Target: 3-oxoacyl-[acyl-carrier-protein] reductase, from Bacteria

Target sequence: MRLDGRRAIVTGATRGIGRAIAATLLSAGASVAVGGRSRETVERACAELEATGGRAVPLIADLGDPGAVAPAFEEAIARLGGVHVLVNNAGLARDNLLLRMTQEEWDEVLRVNLGGAFSATRAVLRPMLKQRAGSIVNISSLAGVAGNAGQSNYAASKAGLIGFSKAIAKELGPRNIRVNVIAPGFIATGMLDDLAEAAQTEYTRAIPLGRFGTPQEVADMALFLASDLARYVTGQVFHVDGGLGSR

Starting design (minibinder): MRRLSLRGRLAFEKDRAELREKAPKVREAFDRAMEAIEKALGVGTDEKAFERYADEASEAVREINSLFGEEAEPVAYYILQHLYRAEQEFERR

Structure prediction before any mutation:
Amino acid sequence: MRLDGRRAIVTGATRGIGRAIAATLLSAGASVAVGGRSRETVERACAELEATGGRAVPLIADLGDPGAVAPAFEEAIARLGGVHVLVNNAGLARDNLLLRMTQEEWDEVLRVNLGGAFSATRAVLRPMLKQRAGSIVNISSLAGVAGNAGQSNYAASKAGLIGFSKAIAKELGPRNIRVNVIAPGFIATGMLDDLAEAAQTEYTRAIPLGRFGTPQEVADMALFLASDLARYVTGQVFHVDGGLGSR
Amino acid sequence: MRRLSLRGRLAFEKDRAELREKAPKVREAFDRAMEAIEKALGVGTDEKAFERYADEASEAVREINSLFGEEAEPVAYYILQHLYRAEQEFERR
């Protein structure tokens, strides 16, 4: 799959799933804006990505601050020279059982995960409408599809993202803009793998493929959905979960 | 690939060092949470004691989330499933 001449924005792209998506789109020939909150971390990620060739530009914004999103996106789109792909991956978790979950933990998760995706989507909308082309890939979670104890705020935000995605897929389809969702299951993301070993052992028994997924495996689906191979695919939710969410 | 700028190499090394520094703190919070859950299971029917230990486990989850966010999710989820099971066990008493 090639994305030569395409321009992509990936939010939450400095590490983990978002970093793997940014690297994969770059390797496929896209220029990529790397989203994150910290200038130092974003610039580091850009430098690492460019070391393999290609073009990565910084996009520094706090997605919990709607007023900051539009200007940061305008600058990144200008540097890229357009935008063809948006990957909404930025998010955070403030997990707790419901009795102990605070109002702030509820509000922050909804504001960043769902509100942030809304703000980023709106920031790319006008360019995509003018060119009558675009692919929006929203990174949800199996928690948003099935729910998990201790994740009611996170699950609400990720379920809301699915509903949002389906609505705008219908609205934007006439303008040749596709909108799809990836719902990852358990993904092993690196630095915490040793600490997560007990969880990995306990939970892999429920996963038909018998292991956690990798960020690259999520990124492969994102590349497909961003590419012209998915030109008839819109409004859909793709589980990248090793079969966990299937019965 | 061999040609990260000096600035890029220094920034990359600093980011990895910061992540390694945070991992021991996540391990410490995890151990603290699991110990609290074990103590919660040992309180018999003393609801106030149970709730104190459950609160300790919950606060340790907050620490883990603040350090790594979504990347800590498997660890936080593991703790919360054990806390949930402990609460179910306590309710049966």

Everything below, structures and outcomes alike, is computed; no binding has been measured in an assay.

## Design 1: K14H + Y84N

K14H, in helix 1, and Y84N, in helix 3, are made together on the starting design. Computed binding goes up, and both changes carry forward.

In the starting design, the binder's K14 forms a salt bridge with the target's E40. H14 leaves that partner and settles against the target's R19 and E48, with a hydrogen bond to E48. At position 84, tyrosine and asparagine both rest against the target's L97, so the contacts there say little about the gain. The whole binder also shifts on the target: L6 and R7 pick up contacts, while F68 loses its contact with L192. With two changes and a moved pose, the gain can't be assigned to either residue.

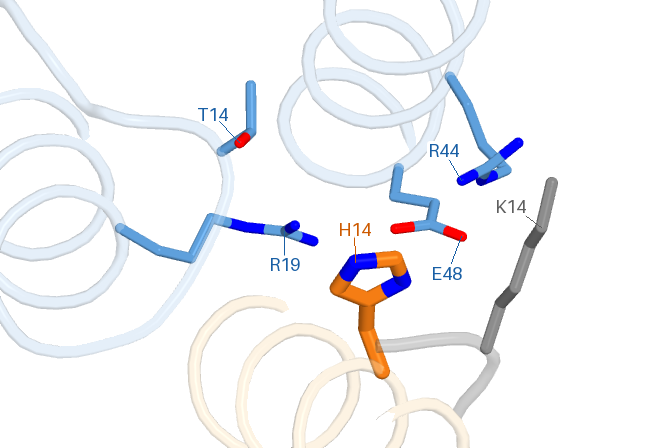
Close-up of K14H, with the old side chain in gray, the new one in orange and target residues T14, R19, R44 and E48 in blue; the old binder is laid onto the new pose. Here and below, any dashes link polar atoms that lie close in one sampled model; the description keeps to bonds found in a majority of the models.

## Design 2: D15E + Q81K

D15E sits in helix 1, next to H14, and Q81K sits in helix 3. The pair scores above the best design so far, and both changes are kept.

D15 has only marginal contact with the target's R15, G16 and R19. E15 packs against R15 and hydrogen-bonds to the backbone of G16. Glutamate keeps aspartate's negative charge on a longer side chain, which probably helps it reach this basic patch. Q81 makes little contact with A149, whereas K81 forms a salt bridge with the target's E202. Both new side chains gain partners, but the pair was not separated, so their shares of the benefit are unknown. The contacts that L6 and R7 had just gained disappear again, without preventing the improvement.

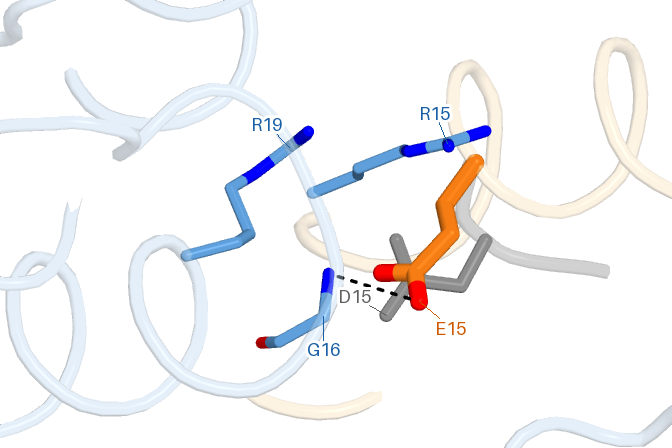
Close-up of D15E, with target residues R15, G16 and R19.

## Design 3: E73Q

This single change is in helix 3, facing target loop residues and Y154. It is predicted to be beneficial, and Q73 joins the best design so far.

E73 hydrogen-bonds to the target's N148 and packs on Q151. Q73 turns to other neighbors: it packs on A93, D95 and Y154, and hydrogen-bonds to D95 and Y154. Glutamine is about the same size as glutamate but has no charge, so the likely reason for the gain is that it can sit beside the acidic D95 without repulsion. A small contact between the binder's V61 and D95 is lost. Because nothing else is changed, the predicted improvement belongs to this substitution.

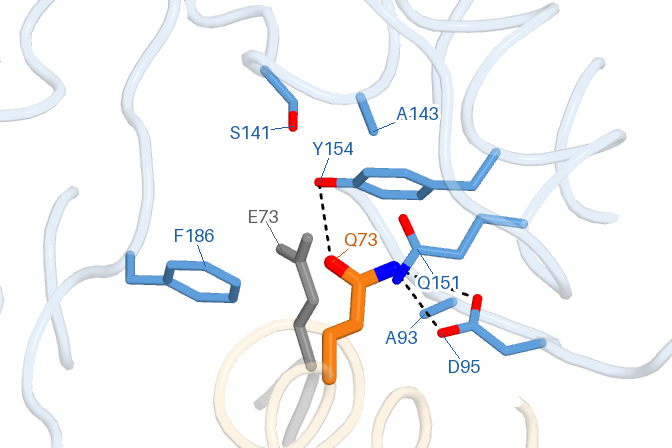
Close-up of E73Q, with target residues A93, D95, S141, A143, Q151, Y154 and F186.

## Design 4: L19R + N65R

L19R is in helix 1 and N65R in helix 2. Together they score below the best design so far, which stays as it was.

L19 packs on the target's G190 and M191. R19 still touches M191 and adds a hydrogen bond to the backbone of T189, but a charged side chain now occupies a spot that had held a greasy one. N65 packs on A93 and R94 and hydrogen-bonds to the backbone of D95; R65 keeps A93 and forms a salt bridge with D95. Elsewhere, E15 and E18 lose their contacts with the target's R15. That loss may explain part of the drop, though the two changes can't be told apart. A new salt bridge is evidently no guarantee of a better score.

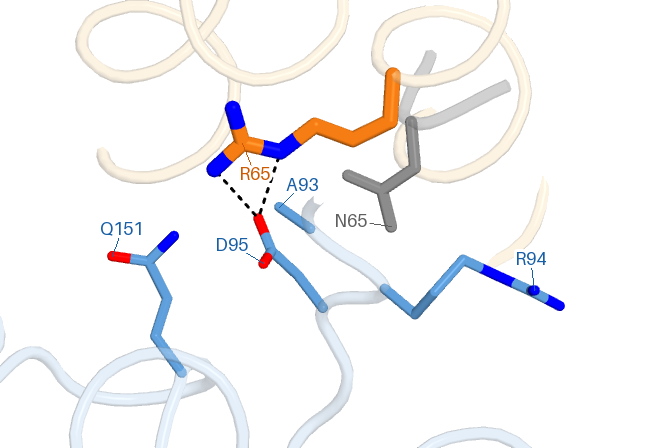
Close-up of N65R, with target residues A93, R94, D95 and Q151.

## Design 5: H14K + F68A

H14K returns helix 1 to the starting residue at that position, while F68A trims an aromatic side chain in helix 2. The predicted effect is neutral, and neither change is adopted.

In the best design so far, H14 is well connected, with hydrogen bonds to R19, E48 and the backbone of T14, and packing on R44, A45 and E48. K14 has only slight contact with E48. F68 packs on R15 and M191, and its backbone hydrogen-bonds to R15; A68 keeps only M191. So much lost contact would suggest a penalty, yet none is predicted, and the contacts don't explain why.

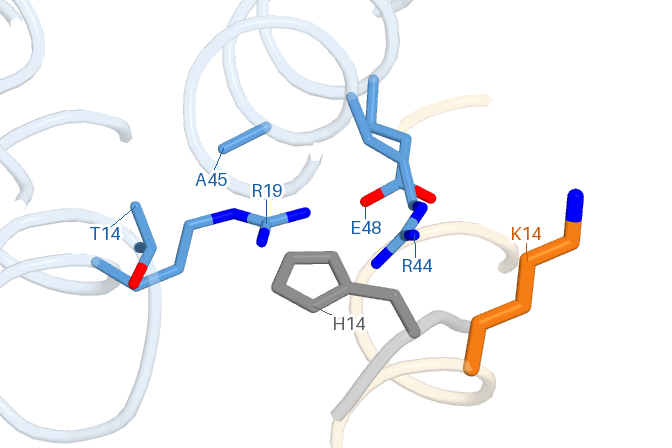
Close-up of H14K, with target residues T14, R19, R44, A45 and E48.

## Design 6: D55F + V61Y

Both changes are in helix 2, and both bring in a large aromatic ring. Computed binding falls sharply, so the best design so far is unchanged.

D55 forms a salt bridge with the target's R100. F55 has no charge to offer and barely meets R100. V61 has slight contact with D95, while Y61 packs on N96 and hydrogen-bonds to it. That gain comes with losses nearby: S58 gives up its hydrogen bond to N96, and R62 its hydrogen bond to the backbone of R100. Losing the acidic partner for R100 is a plausible cause of the large drop, but V61Y may contribute as well.

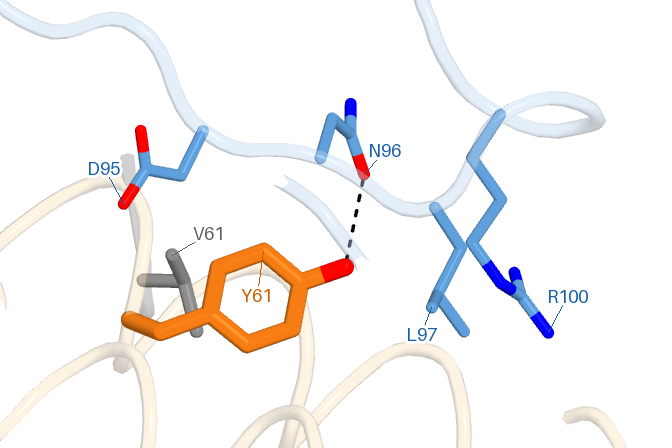
Close-up of V61Y, with target residues D95, N96, L97 and R100.

## Design 7: H14R

Position 14 in helix 1 is changed on its own. The design scores level with the best so far, and H14 stays.

R14 keeps the hydrogen bond to the backbone of T14 and the packing on R44, and it forms a salt bridge with E48. It also places its positive charge close to the target's R19 and R44. Attraction to E48 and repulsion from the two arginines may roughly cancel, which would fit the flat result.

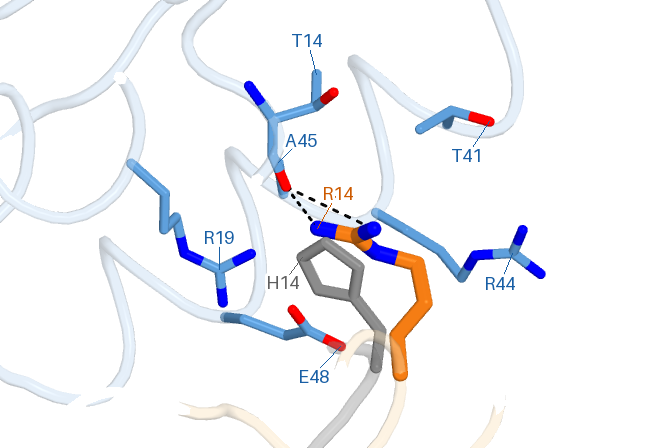
Close-up of H14R, with target residues T14, R19, T41, R44, A45 and E48.

## Design 8: F12L + N65K

F12L is in helix 1 and N65K in helix 2. The predicted effect is strongly negative, and neither change is kept.

F12 barely meets the target's R19, and L12 has no steady contact at all. K65 packs on A93 and D95 and forms a salt bridge with D95, replacing N65's packing on R94 and its hydrogen bond to the D95 backbone. Other contacts loosen too: E70 loses its salt bridge with K158, E71 its packing on R15, and H14 its packing on R44. The local swaps look too small to account for such a large fall, and the contacts don't show which change is responsible.

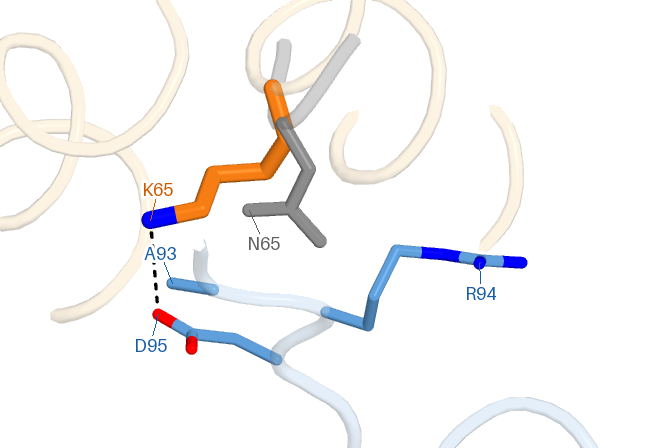
Close-up of N65K, with target residues A93, R94 and D95.

## Design 9: R62W + Y78E

R62W is in helix 2 and Y78E in helix 3. The combination is predicted to be deleterious, and the best design so far stands.

R62 forms a salt bridge with the target's E105 and hydrogen-bonds to the backbone of R100. W62 gives up both and packs on R94 instead. Y78 packs on A199, with a backbone hydrogen bond to Y203; E78 keeps the A199 contact and hydrogen-bonds to Y203 through its side chain. Since position 78 stays engaged, the loss of R62's charge pairing is the likelier problem, though the two changes were not tested apart.

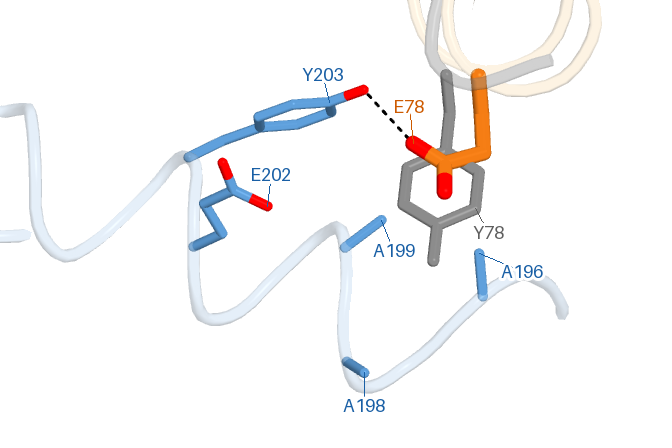
Close-up of Y78E, with target residues A196, A198, A199, E202 and Y203.

## Design 10: Y77S + Y78I

Two neighboring tyrosines in helix 3 are replaced together. The score hardly moves, and both tyrosines remain.

Y77 packs on the target's N148, A149, F186 and Y203, while the much smaller S77 keeps only a hydrogen bond to N148. I78 packs on A199 and Y203, so the greasy contact at that position survives. K81 exchanges its salt bridge with E202 for a hydrogen bond to N148. The loss of Y77's broad packing would be expected to cost something; why it doesn't is unclear from the contacts.

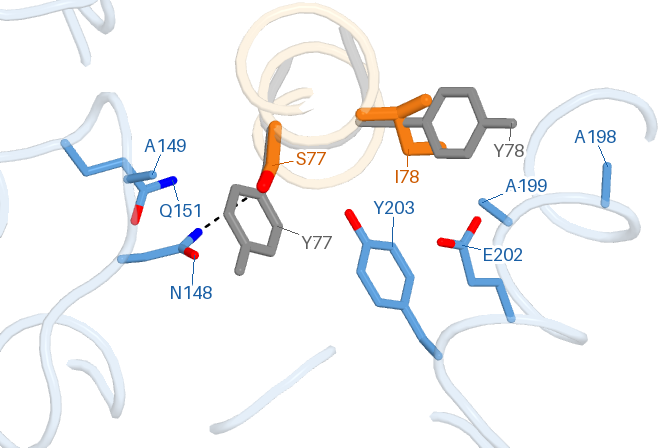
Close-up of Y77S and Y78I, with target residues N148, A149, Q151, A198, A199, E202 and Y203.

## Design 11: E70P

This change is in helix 3, beside the target's Y154 and K158. It is predicted to be neutral, and E70 is retained.

E70 packs on G91, L92 and Y154, hydrogen-bonds to Y154 and forms a salt bridge with K158. P70 cannot replace the polar contacts, but it still packs on the same three residues. That retained packing may be what holds the score steady.

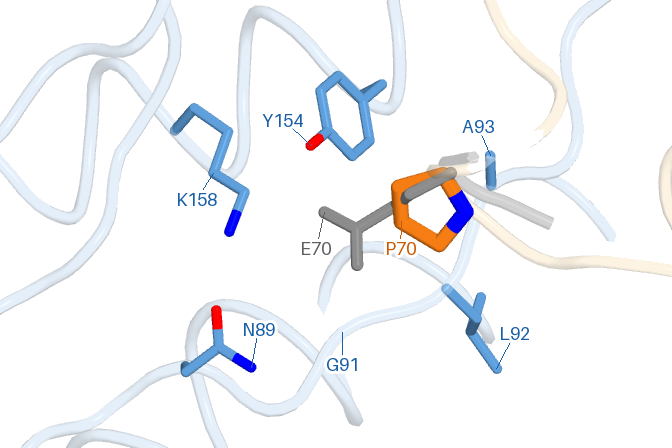
Close-up of E70P, with target residues N89, G91, L92, A93, Y154 and K158.

## Design 12: L80I

L80 is in helix 3, against a target loop. Swapping it for isoleucine makes no real difference to computed binding, and leucine stays.

L80 packs on D95, N96, L97 and G150; I80 keeps all of these except N96. The two side chains are equally greasy and similar in size, which probably explains the even result.

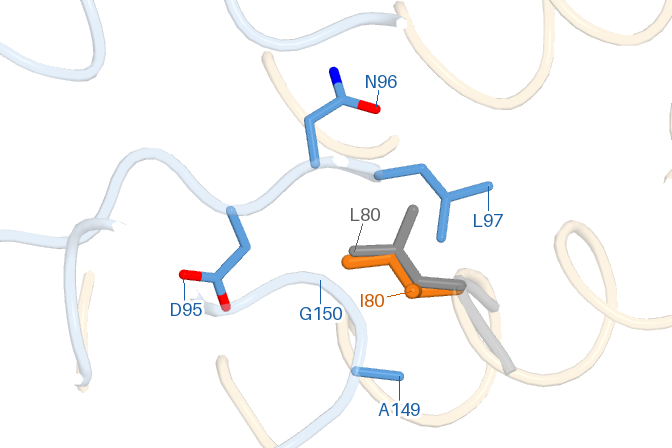
Close-up of L80I, with target residues D95, N96, L97, A149 and G150.

## Design 13: H14E

Position 14 in helix 1 now receives a negative charge. The outcome is on a par with the best design so far, and H14 is kept.

E14 gives up the contacts with T14, R19, A45 and E48, but packs on R44 and forms a salt bridge with it. The target offers both basic and acidic side chains here, so a residue of either charge can find a partner.

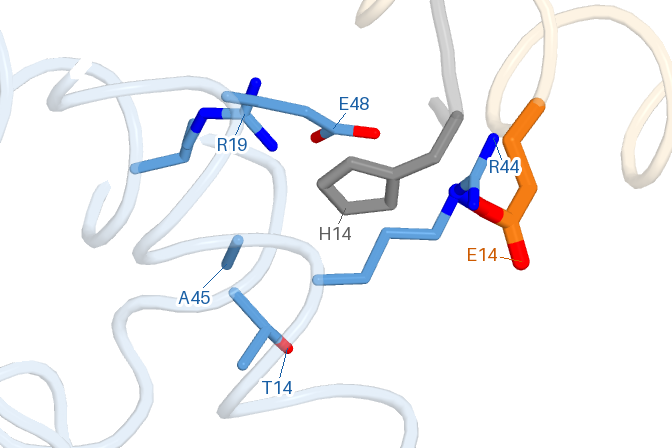
Close-up of H14E, with target residues T14, R19, R44, A45 and E48.

## Design 14: L83F

This change enlarges a greasy side chain in helix 3. It brings no clear gain or loss, so L83 remains.

L83 packs on the target's L97. F83 does the same and also reaches R100. The extra contact seems to add little, perhaps because leucine already covers L97.

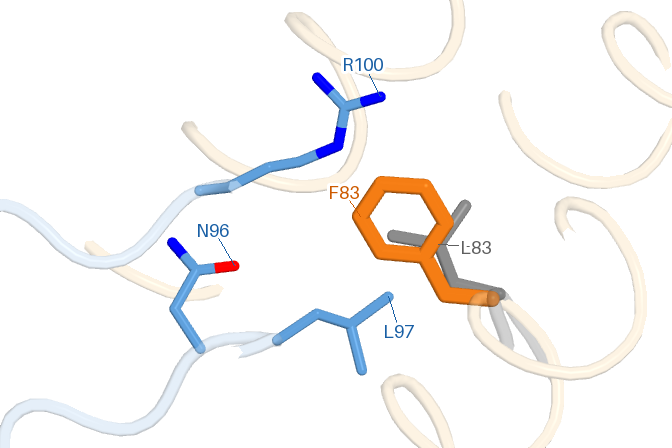
Close-up of L83F, with target residues N96, L97 and R100.

## Design 15: A23L + P74R

A23L is in helix 1 and P74R in helix 3. Computed binding goes down, and neither change is carried forward.

A23 only grazes L195, while L23 packs on M191 and L195. P74 packs on F186 and Y203. R74 keeps those contacts and adds F212, a hydrogen bond to the backbone of I187 and a salt bridge with D193. On contacts alone this looks like a gain; apart from N65 losing its packing on A93, nothing listed accounts for the drop. Nor can it be pinned on one of the two changes.

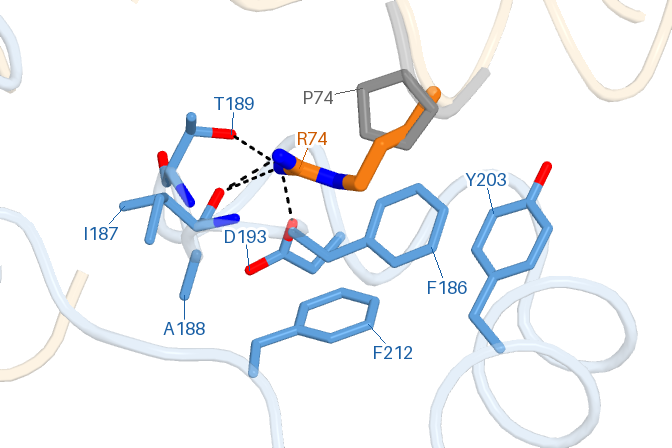
Close-up of P74R, with target residues F186, I187, A188, T189, D193, Y203 and F212.

## The best design

The overall best is the design reached with E73Q. It carries K14H, D15E, E73Q, Q81K and Y84N, and is predicted to bind far better than the starting design.

Final sequence: MRRLSLRGRLAFEHERAELREKAPKVREAFDRAMEAIEKALGVGTDEKAFERYADEASEAVREINSLFGEEAQPVAYYILKHLNRAEQEFERR

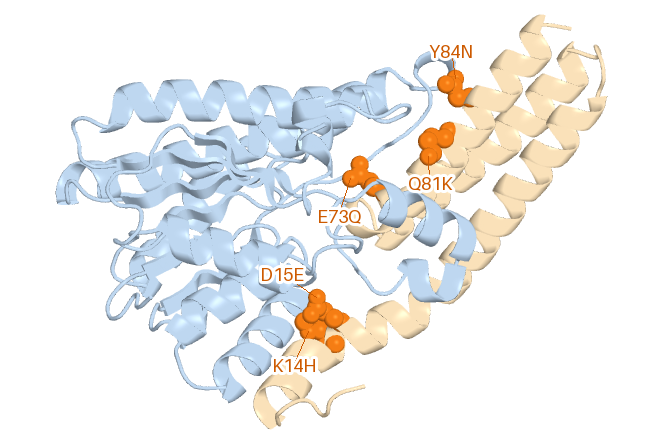
The whole final complex, with the target in pale blue, the binder in pale orange and the side chains that differ from the start as orange spheres.

## What this target wants from a binder

The clearest lesson is at position 73, where the predictions favor a neutral, polar glutamine over glutamate beside the target's D95 and Y154. Glutamate at 15 and lysine at 81 also look favorable, facing R15 and E202 respectively, but they were tested only as a pair.

The target's R100 calls for acidic partners, which E51, D55 and E87 supply, and E105 pairs with the basic R62. Designs that replace D55 or R62 with an aromatic residue score lower, though each includes a second change. N65 is best left alone for now: arginine and lysine there both appear in weaker designs, again alongside other changes.

Greasy side chains suit positions 80 and 83, near L97, where similar replacements are tolerated. L19 also packs well on M191, and putting arginine there is a doubtful move. Position 14 is permissive: histidine, arginine and glutamate score alike, as does lysine when combined with F68A. Position 70 tolerates proline despite the lost polar contacts.

Above all, the predictions favor matching charge and polarity to the target's immediate surroundings, and caution against counting new contacts as proof of improvement.